# Side-chain swaps in a minibinder against ScpB

The target is the SMC-Scp complex subunit ScpB from Thermogymnomonas acidicola.

Target sequence: MDLIRRLEALLFATRQPLSVSDLSSLVGEEEGAVRKALRQLVKQYSGDGTAMEIRRIGHRYRMALKSEYVELAMPVAEAEMSRSEIDALAYIAKHPGCFRGELRYVVGSDYKSVLQSLKKKGLIYTRRYRNSERVRLTKAFYERFEIKEQQGEGKDVS

Starting binder: MIPVESTSPDFVTISFEVRFRSGTVVRPRLRFRREDVDGSSEESLALEARIVYARLHGDDVVSVRILR

Computed backbone of the complex, before any changes:
Amino acid sequence: MDLIRRLEALLFATRQPLSVSDLSSLVGEEEGAVRKALRQLVKQYSGDGTAMEIRRIGHRYRMALKSEYVELAMPVAEAEMSRSEIDALAYIAKHPGCFRGELRYVVGSDYKSVLQSLKKKGLIYTRRYRNSERVRLTKAFYERFEIKEQQGEGKDVS
Amino acid sequence: MIPVESTSPDFVTISFEVRFRSGTVVRPRLRFRREDVDGSSEESLALEARIVYARLHGDDVVSVRILR
């Protein structure tokens, strides 16, 4: 069975970038062989016969769209989160350490279940403070969904 | 005050600036349901676009913001 095609299938199916070590374990081949096959796969995807590319991000690889096709794809792509979850995350990013109850006014009466869902996804955490809880973004959020925060002195971002 | 371009009663178009780690900048025009925009902040819409971009294009995106 063709090692290059097996790696291609894994990179297509995965939701997260995979390292050579991850791929080696999954396909049952030595890392040296996997590295060689990945170089060949990257080269096969570098031409203009495909809308896709294989990107190396640090020591990990993923399949991605070439940048010129992203705008076309955006209308059919999903964030895999609800509107309420996105609204809550954006509020917490702007007000780190806000009280849990503040989110009722952002996402409505379902805010408790929205926060529980975000906590399950590892995107927020809470800390007890007196008779309430403060909510913050996790390191995993910043690693996955970097947003450039504006912390300027005027607070006039628009 | 989210600048939108209306093409139908149900949809609007919003212009974004996307910056990549390479220094490349693109300015896509993305279509949204009007009800989603009316109920959201600029920060929410920018975050949504960022999340989808990260899924489609990976970790090379540095920032996403709405253009005025």

All structures and outcomes here are computed predictions, not experimental measurements.

## L47I and R50Y

The starting design is our parent. In its second helix, L47 rests against target L89, A90 and F141, while R50 hydrogen-bonds to the target's E146 backbone.

When introduced into this binder, L47I and R50Y are predicted to impair binding. The mutant cannot be placed reliably on the target, so contacts offer no explanation. The parent stays.

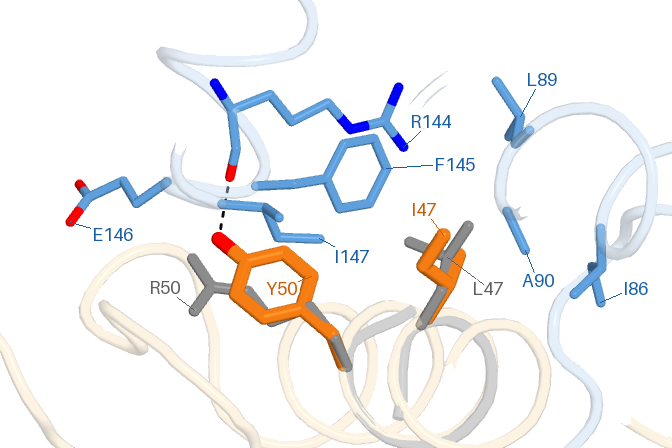
L47I and R50Y near target L89, A90 and E146, with old side chains gray, new ones orange and target residues blue. Here and below, any dashes link polar atoms that lie close in one sampled model; some don't hold up in repeat predictions, and the text doesn't count them.

## V52I and D60S

Binder V52, in helix 2, touches target M74, A77 and A79. Loop residue D60 forms a salt bridge with target R55.

For V52I with D60S, predicted binding is about level with the parent, which we keep. I52 adds target E78, and S60 hydrogen-bonds to target R55, perhaps replacing enough of the salt bridge.

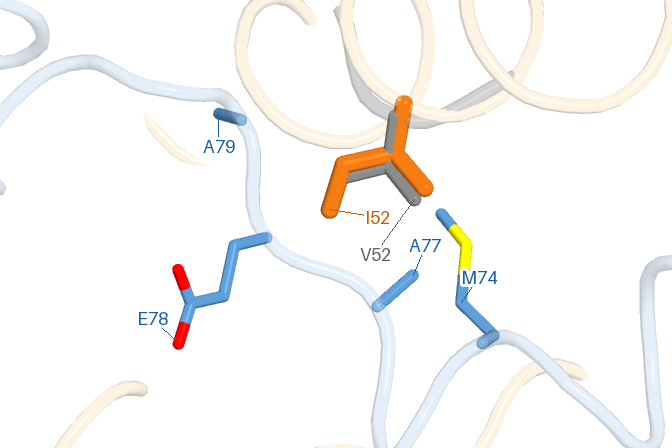
V52I beside target M74, A77, E78 and A79.

## I51Q and R68Y

Binder I51 sits among target A79, M81 and F145. The binder's terminal R68 has no lasting partner on the target.

Against the target, I51Q with R68Y makes for a far worse predicted binder, and the parent stands. No dependable complex emerges. A polar amide probably suits this hydrophobic patch poorly, though I51Q is not tested alone.

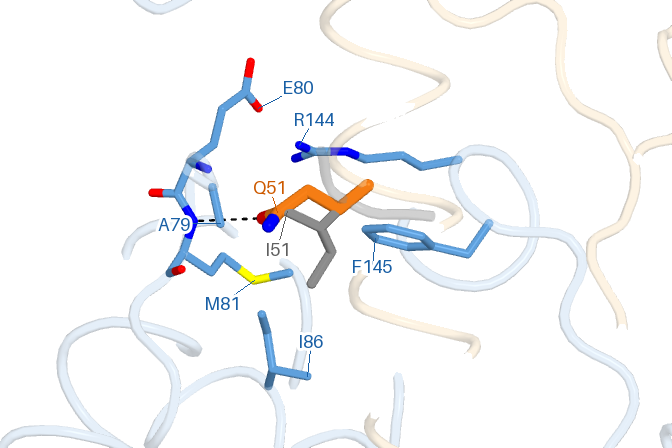
I51Q among target A79, M81, I86 and F145.

## L30Y and L56E

On the binder's third strand, L30 touches target E71 and M74. In helix 2, L56 shares a backbone hydrogen bond with target L65 and nestles among L65, V70, A73, M74 and A77.

Swapping in L30Y and L56E is expected to leave a far weaker binder, so both are dropped. The mutant's placement is uncertain, but burying a carboxylate among nonpolar groups is a plausible cost.

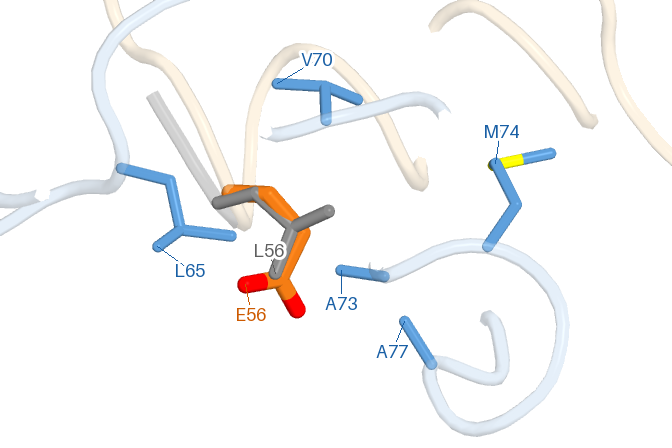
L56E among target L65, V70, A73, M74 and A77.

## G39R and R55Q

Binder G39, in helix 1, grazes target D87. The binder's R55 pairs with target E80 and hydrogen-bonds to target R62 and the E78 backbone.

Introduced together, G39R and R55Q improve predicted binding, and this mutant becomes the parent. Q55 keeps those hydrogen bonds and trades the salt bridge for a bond to the E80 backbone. R39 brushes target R83, S84 and D87, and binder R21 gains a salt bridge to target E146. An amide may suit the target loop's exposed backbone, but either swap could be responsible.

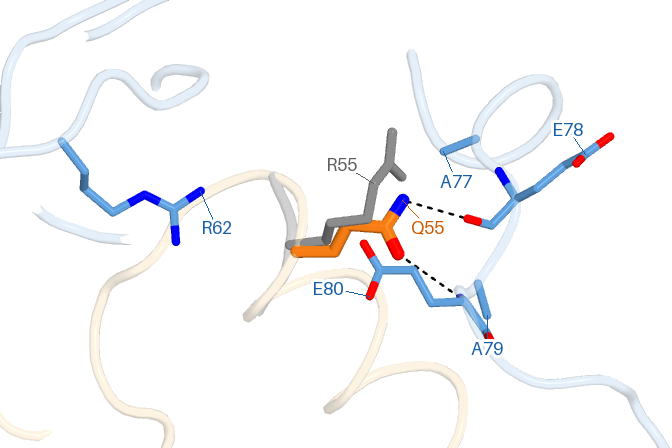
Binder R55Q beside target R62, E78 and E80.

## R31M and R39K

Binder R31, on strand 3, lies against target P75, and R39 skims target R83, S84 and D87.

The prediction for R31M with R39K is weakened binding, so the parent remains. M31 still touches P75, but K39 finds no steady partner, and binder S40 loses its bond to D87. Lysine may engage this surface less well than arginine's broad guanidinium group.

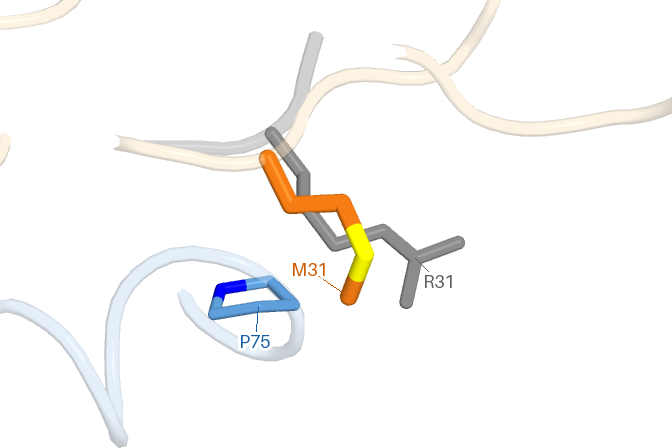
R31M beside target P75.

## D36S and Q55E

Binder D36, in helix 1, leans on target R83, while Q55 bonds to the target backbone at E78 and E80.

D36S with Q55E makes for a worse binder in the prediction, and neither is kept. S36 hardly reaches R83. E55 gains a salt bridge with target R144 but sits near the like-charged E80 and loses those backbone bonds, probably because a carboxylate cannot donate them.

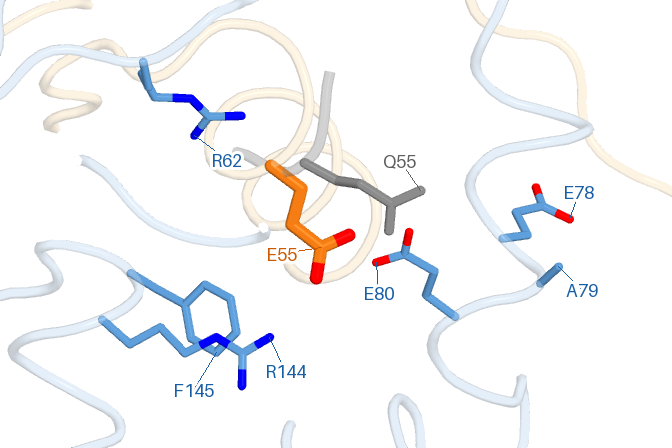
Q55E near target R62, E78, E80 and R144.

## R21E and S41L

Both positions lie in binder loops: R21 pairs with target E146, and S41 just reaches target A90.

Swapping in R21E and S41L should, by the model, weaken binding, so the parent stays. Neither new residue holds a target contact, and binder S40 and S44 lose hydrogen bonds. Reversing the charge facing E146 may contribute.

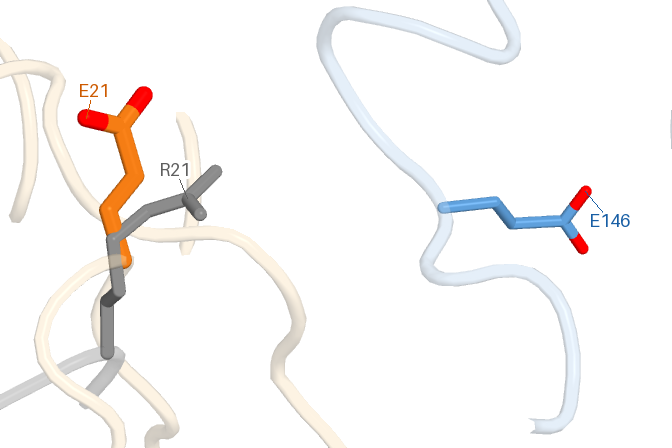
R21E near target E146.

## S40D and V52W

Binder loop residue S40 hydrogen-bonds to target R83 and D87, and V52 touches target M74.

In this binder, S40D and V52W have essentially no effect on predicted binding and are not carried forward. D40 pairs with R83 but approaches the negative D87. W52 spreads over target M74, A77 and A79, while binder I51 and L56 lose some packing. Gains and losses may cancel.

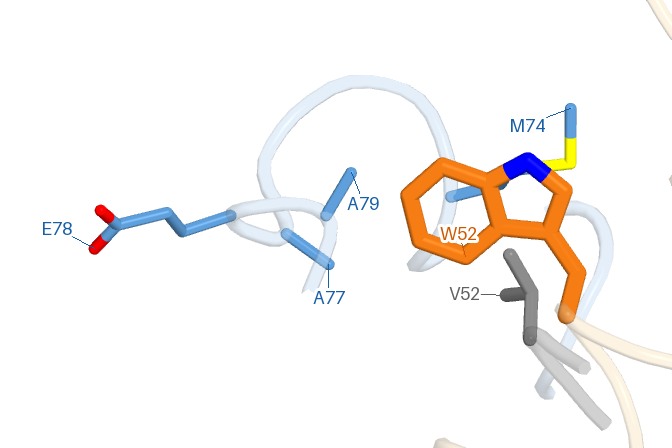
V52W beside target M74, A77 and A79.

## P28A and A54Q

Binder P28, on strand 3, lightly touches target E71. The backbone of A54, in helix 2, bonds to target R62.

For P28A with A54Q, the computed call is improved binding, giving a new parent. A28 grazes target M74, and Q54 hydrogen-bonds to the target's R144 backbone, although the binder loses contacts with E71 and the salt bridge to E146. Glutamine's reach may help, but the swaps are not separated.

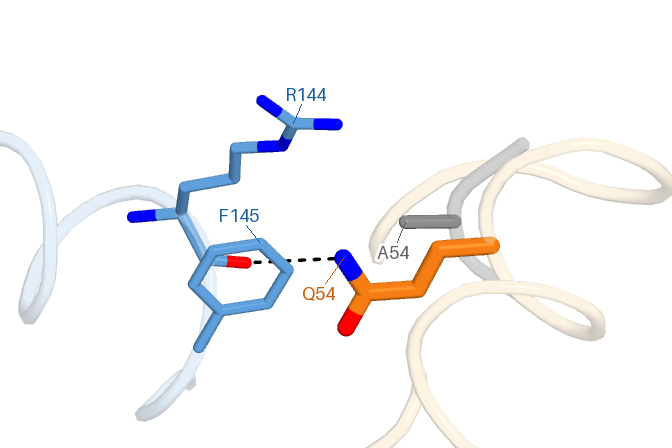
A54Q beside target R144 and F145.

## L30Q and E48D

Binder L30 now rests on target M74. In helix 2, E48 forms a salt bridge with target R83 and touches target I86.

Against the target, L30Q with E48D makes for a better predicted binder, which becomes the parent. Those contacts survive, D48 also lies against R83, and the binder's S44 backbone gains a bond to R83. The shorter acid may seat that arginine more snugly, though Q30 could also contribute.

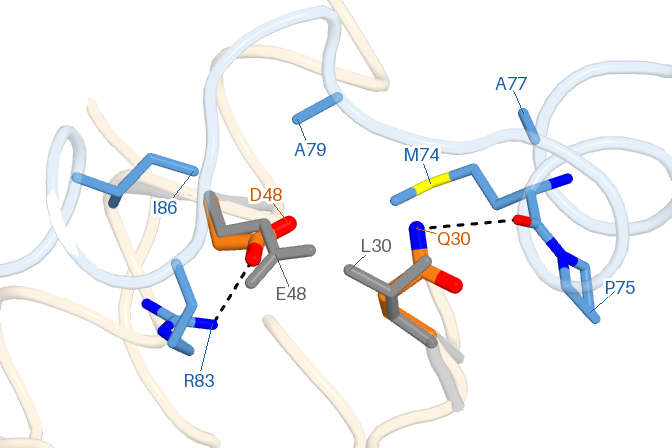
E48D and L30Q with target M74, R83 and I86.

## Y53H and H57F

In helix 2, binder Y53 covers target V70 and M74. H57 touches target R55, S67 and V70 and hydrogen-bonds to R55 and the L65 backbone.

Swapping in Y53H and H57F leaves a far weaker binder in the model, and the parent holds. H53 keeps only M74, F57 keeps only V70, and binder L56 loses packing. Phenylalanine's inability to form histidine's hydrogen bonds is a likely part of the cost.

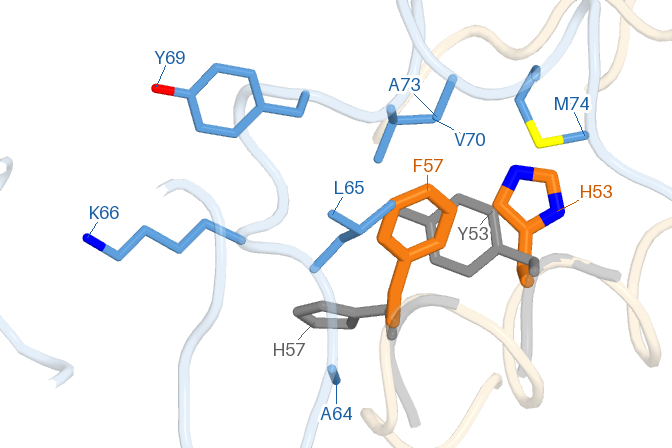
H57F and Y53H near target L65, V70 and M74.

## H57R and V64A

Binder H57 links target R55 and the L65 backbone, whereas V64, on strand 4, makes no persistent target contact.

Once introduced, H57R and V64A impair computed binding and are discarded. A64 remains out of contact. R57 keeps the L65 bond and gains a salt bridge with target E53, but repulsion from target R55 may outweigh this. The smaller A64 could also loosen the binder's own fold.

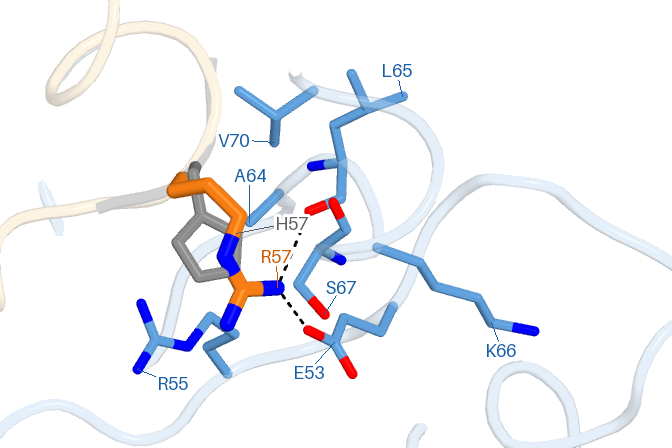
H57R near target E53, R55, L65 and V70.

## R27Y and R39Y

Binder R27, on strand 3, brushes target E71. In this parent, R39 pairs with target D87 while lying near target R83.

The call for R27Y with R39Y is weaker predicted binding, so the parent stays. Y27 still brushes E71, but Y39 has no stable contact. The missing salt bridge is the likeliest cause.

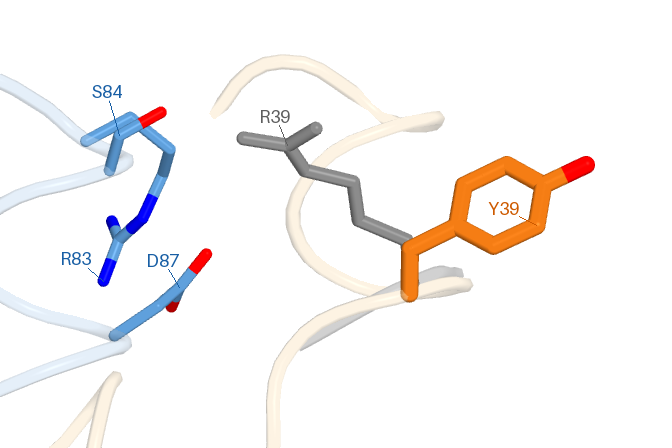
R39Y near target R83, S84 and D87.

## V52Y and L56M

Binder V52 lies along target M74 and A77 to A79, and L56 occupies the neighbouring hydrophobic patch.

V52Y with L56M is predicted to make a far worse binder and is set aside. Y52 hydrogen-bonds to the target backbone at V70 and M74 but leaves E78 and A79, while M56 loses target A73 and M74. Since tryptophan is tolerated at 52, bulk alone seems an unlikely cause. A poorer fit at 56, or tyrosine's different placement, may matter more.

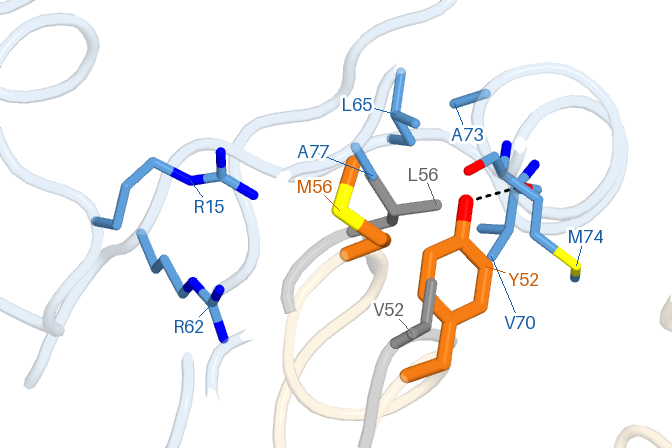
L56M and V52Y among target L65, V70, A73, M74 and A77.

## R50Q and Q54A

Binder R50 lies against target F145 and bonds to its backbone, while Q54 bonds to the backbone of target R144.

Swapping in R50Q and Q54A is expected to weaken binding, and the parent is retained. Q50 still touches F145 and shifts its hydrogen bond to target E146. A54 loses the R144 bond, which fits a useful role for glutamine there without proving it.

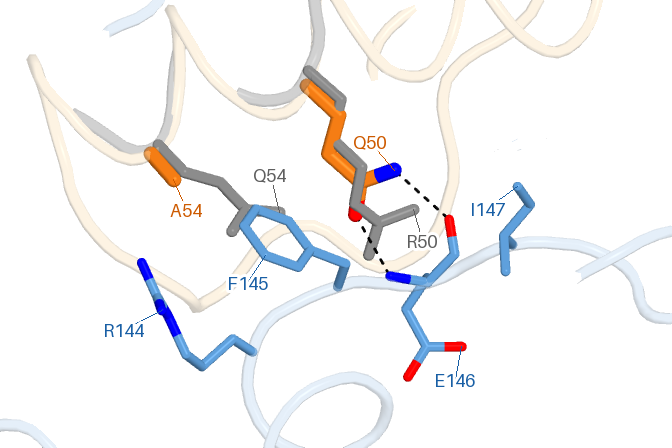
R50Q and Q54A beside target R144, F145 and E146.

## Y53F and L56G

Binder Y53 and L56 share target V70 and M74, and L56 also reaches target L65, A73 and A77.

Introduced into the parent, Y53F and L56G severely impair predicted binding, so neither is adopted. F53 preserves tyrosine's contacts, but G56 keeps only its backbone bond to L65. Emptying the hydrophobic patch probably dominates, and glycine may also destabilize the helix.

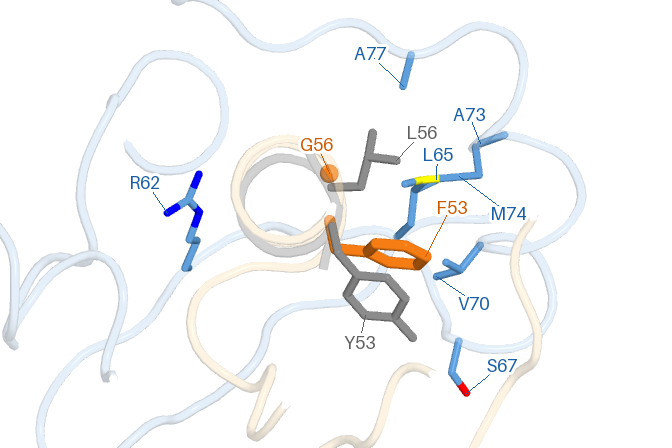
L56G and Y53F near target L65, V70, A73 and M74.

## F32Q and Q55V

Binder F32, on strand 3, makes glancing contact with target R83. Q55 lies along target A79 and E80, bonding to the E78 and E80 backbone.

For F32Q with Q55V, computed binding falls far below that of the parent, which stays. No trustworthy arrangement is available to inspect. Valine lacks a hydrogen-bonding side chain, and removing F32 might disturb the binder's core.

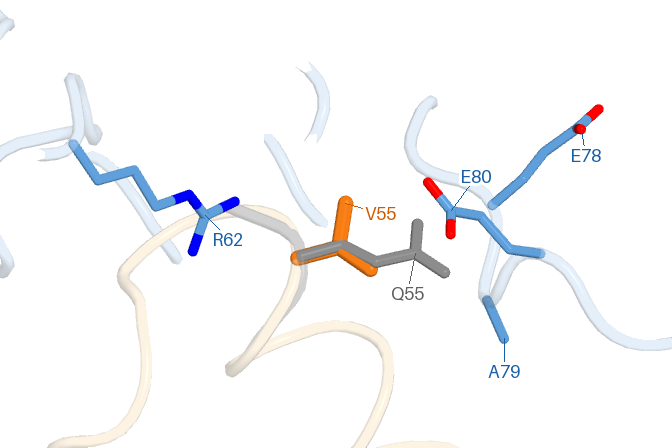
Q55V beside target R62, E78, A79 and E80.

## Q55L and L56I

Binder Q55 holds the backbone of the target's E78 to E80 loop, and L56 fits among target L65, V70, A73, M74 and A77.

Against the target, Q55L with L56I makes for a far worse predicted binder, and the parent stands. The model settles on no reliable complex. Losing the amide at 55 or branching nearer the backbone at 56 could each be costly.

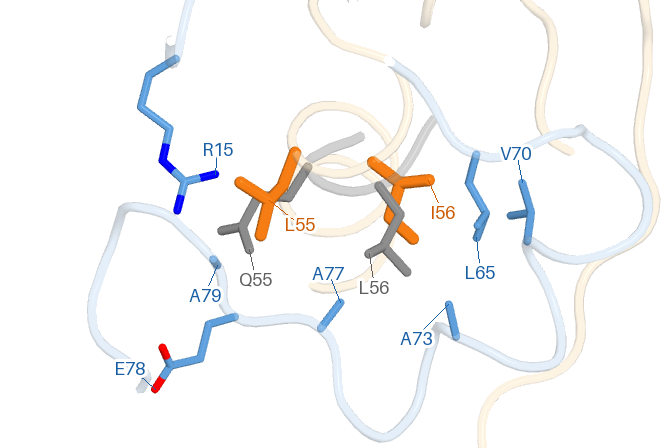
L56I and Q55L near target L65, V70, A77 and E78.

## What ScpB wants from a binder

The best design carries P28A, L30Q, G39R, E48D, A54Q and R55Q. It is predicted to bind far better than the start, with a confidently modelled interface.

Final binder: MIPVESTSPDFVTISFEVRFRSGTVVRARQRFRREDVDRSSEESLALDARIVYQQLHGDDVVSVRILR

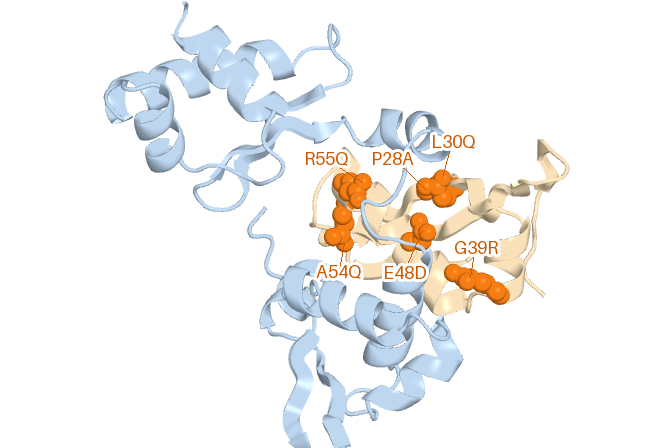
The final complex, with the target pale blue, the binder pale orange and side chains that differ from the start as orange spheres.

The binder's second helix carries most of the interface. Every swap comes paired with another, so preferences at single positions are inferences.

The predictions favor a hydrophobic centre: leucine at 56 against target L65, V70, A73, M74 and A77, isoleucine at 51 against target M81 and F145, and leucine at 47 against target L89 and A90. Binder Y53 covers target V70 and M74, and position 52 appears to accept valine, isoleucine or tryptophan.

Around this centre, they favor side chains that hydrogen-bond to the target's backbone: arginine at 50, glutamine at 54 and 55, and histidine at 57. They also favor complementary charges, with binder D48 facing target R83 and binder R39 facing target D87.

The predictions argue against replacing binder L56, even with isoleucine or methionine, and against a polar residue at 51 or an acidic or hydrophobic one at 55. They likewise disfavor phenylalanine or arginine at 57, and lysine or tyrosine at 39.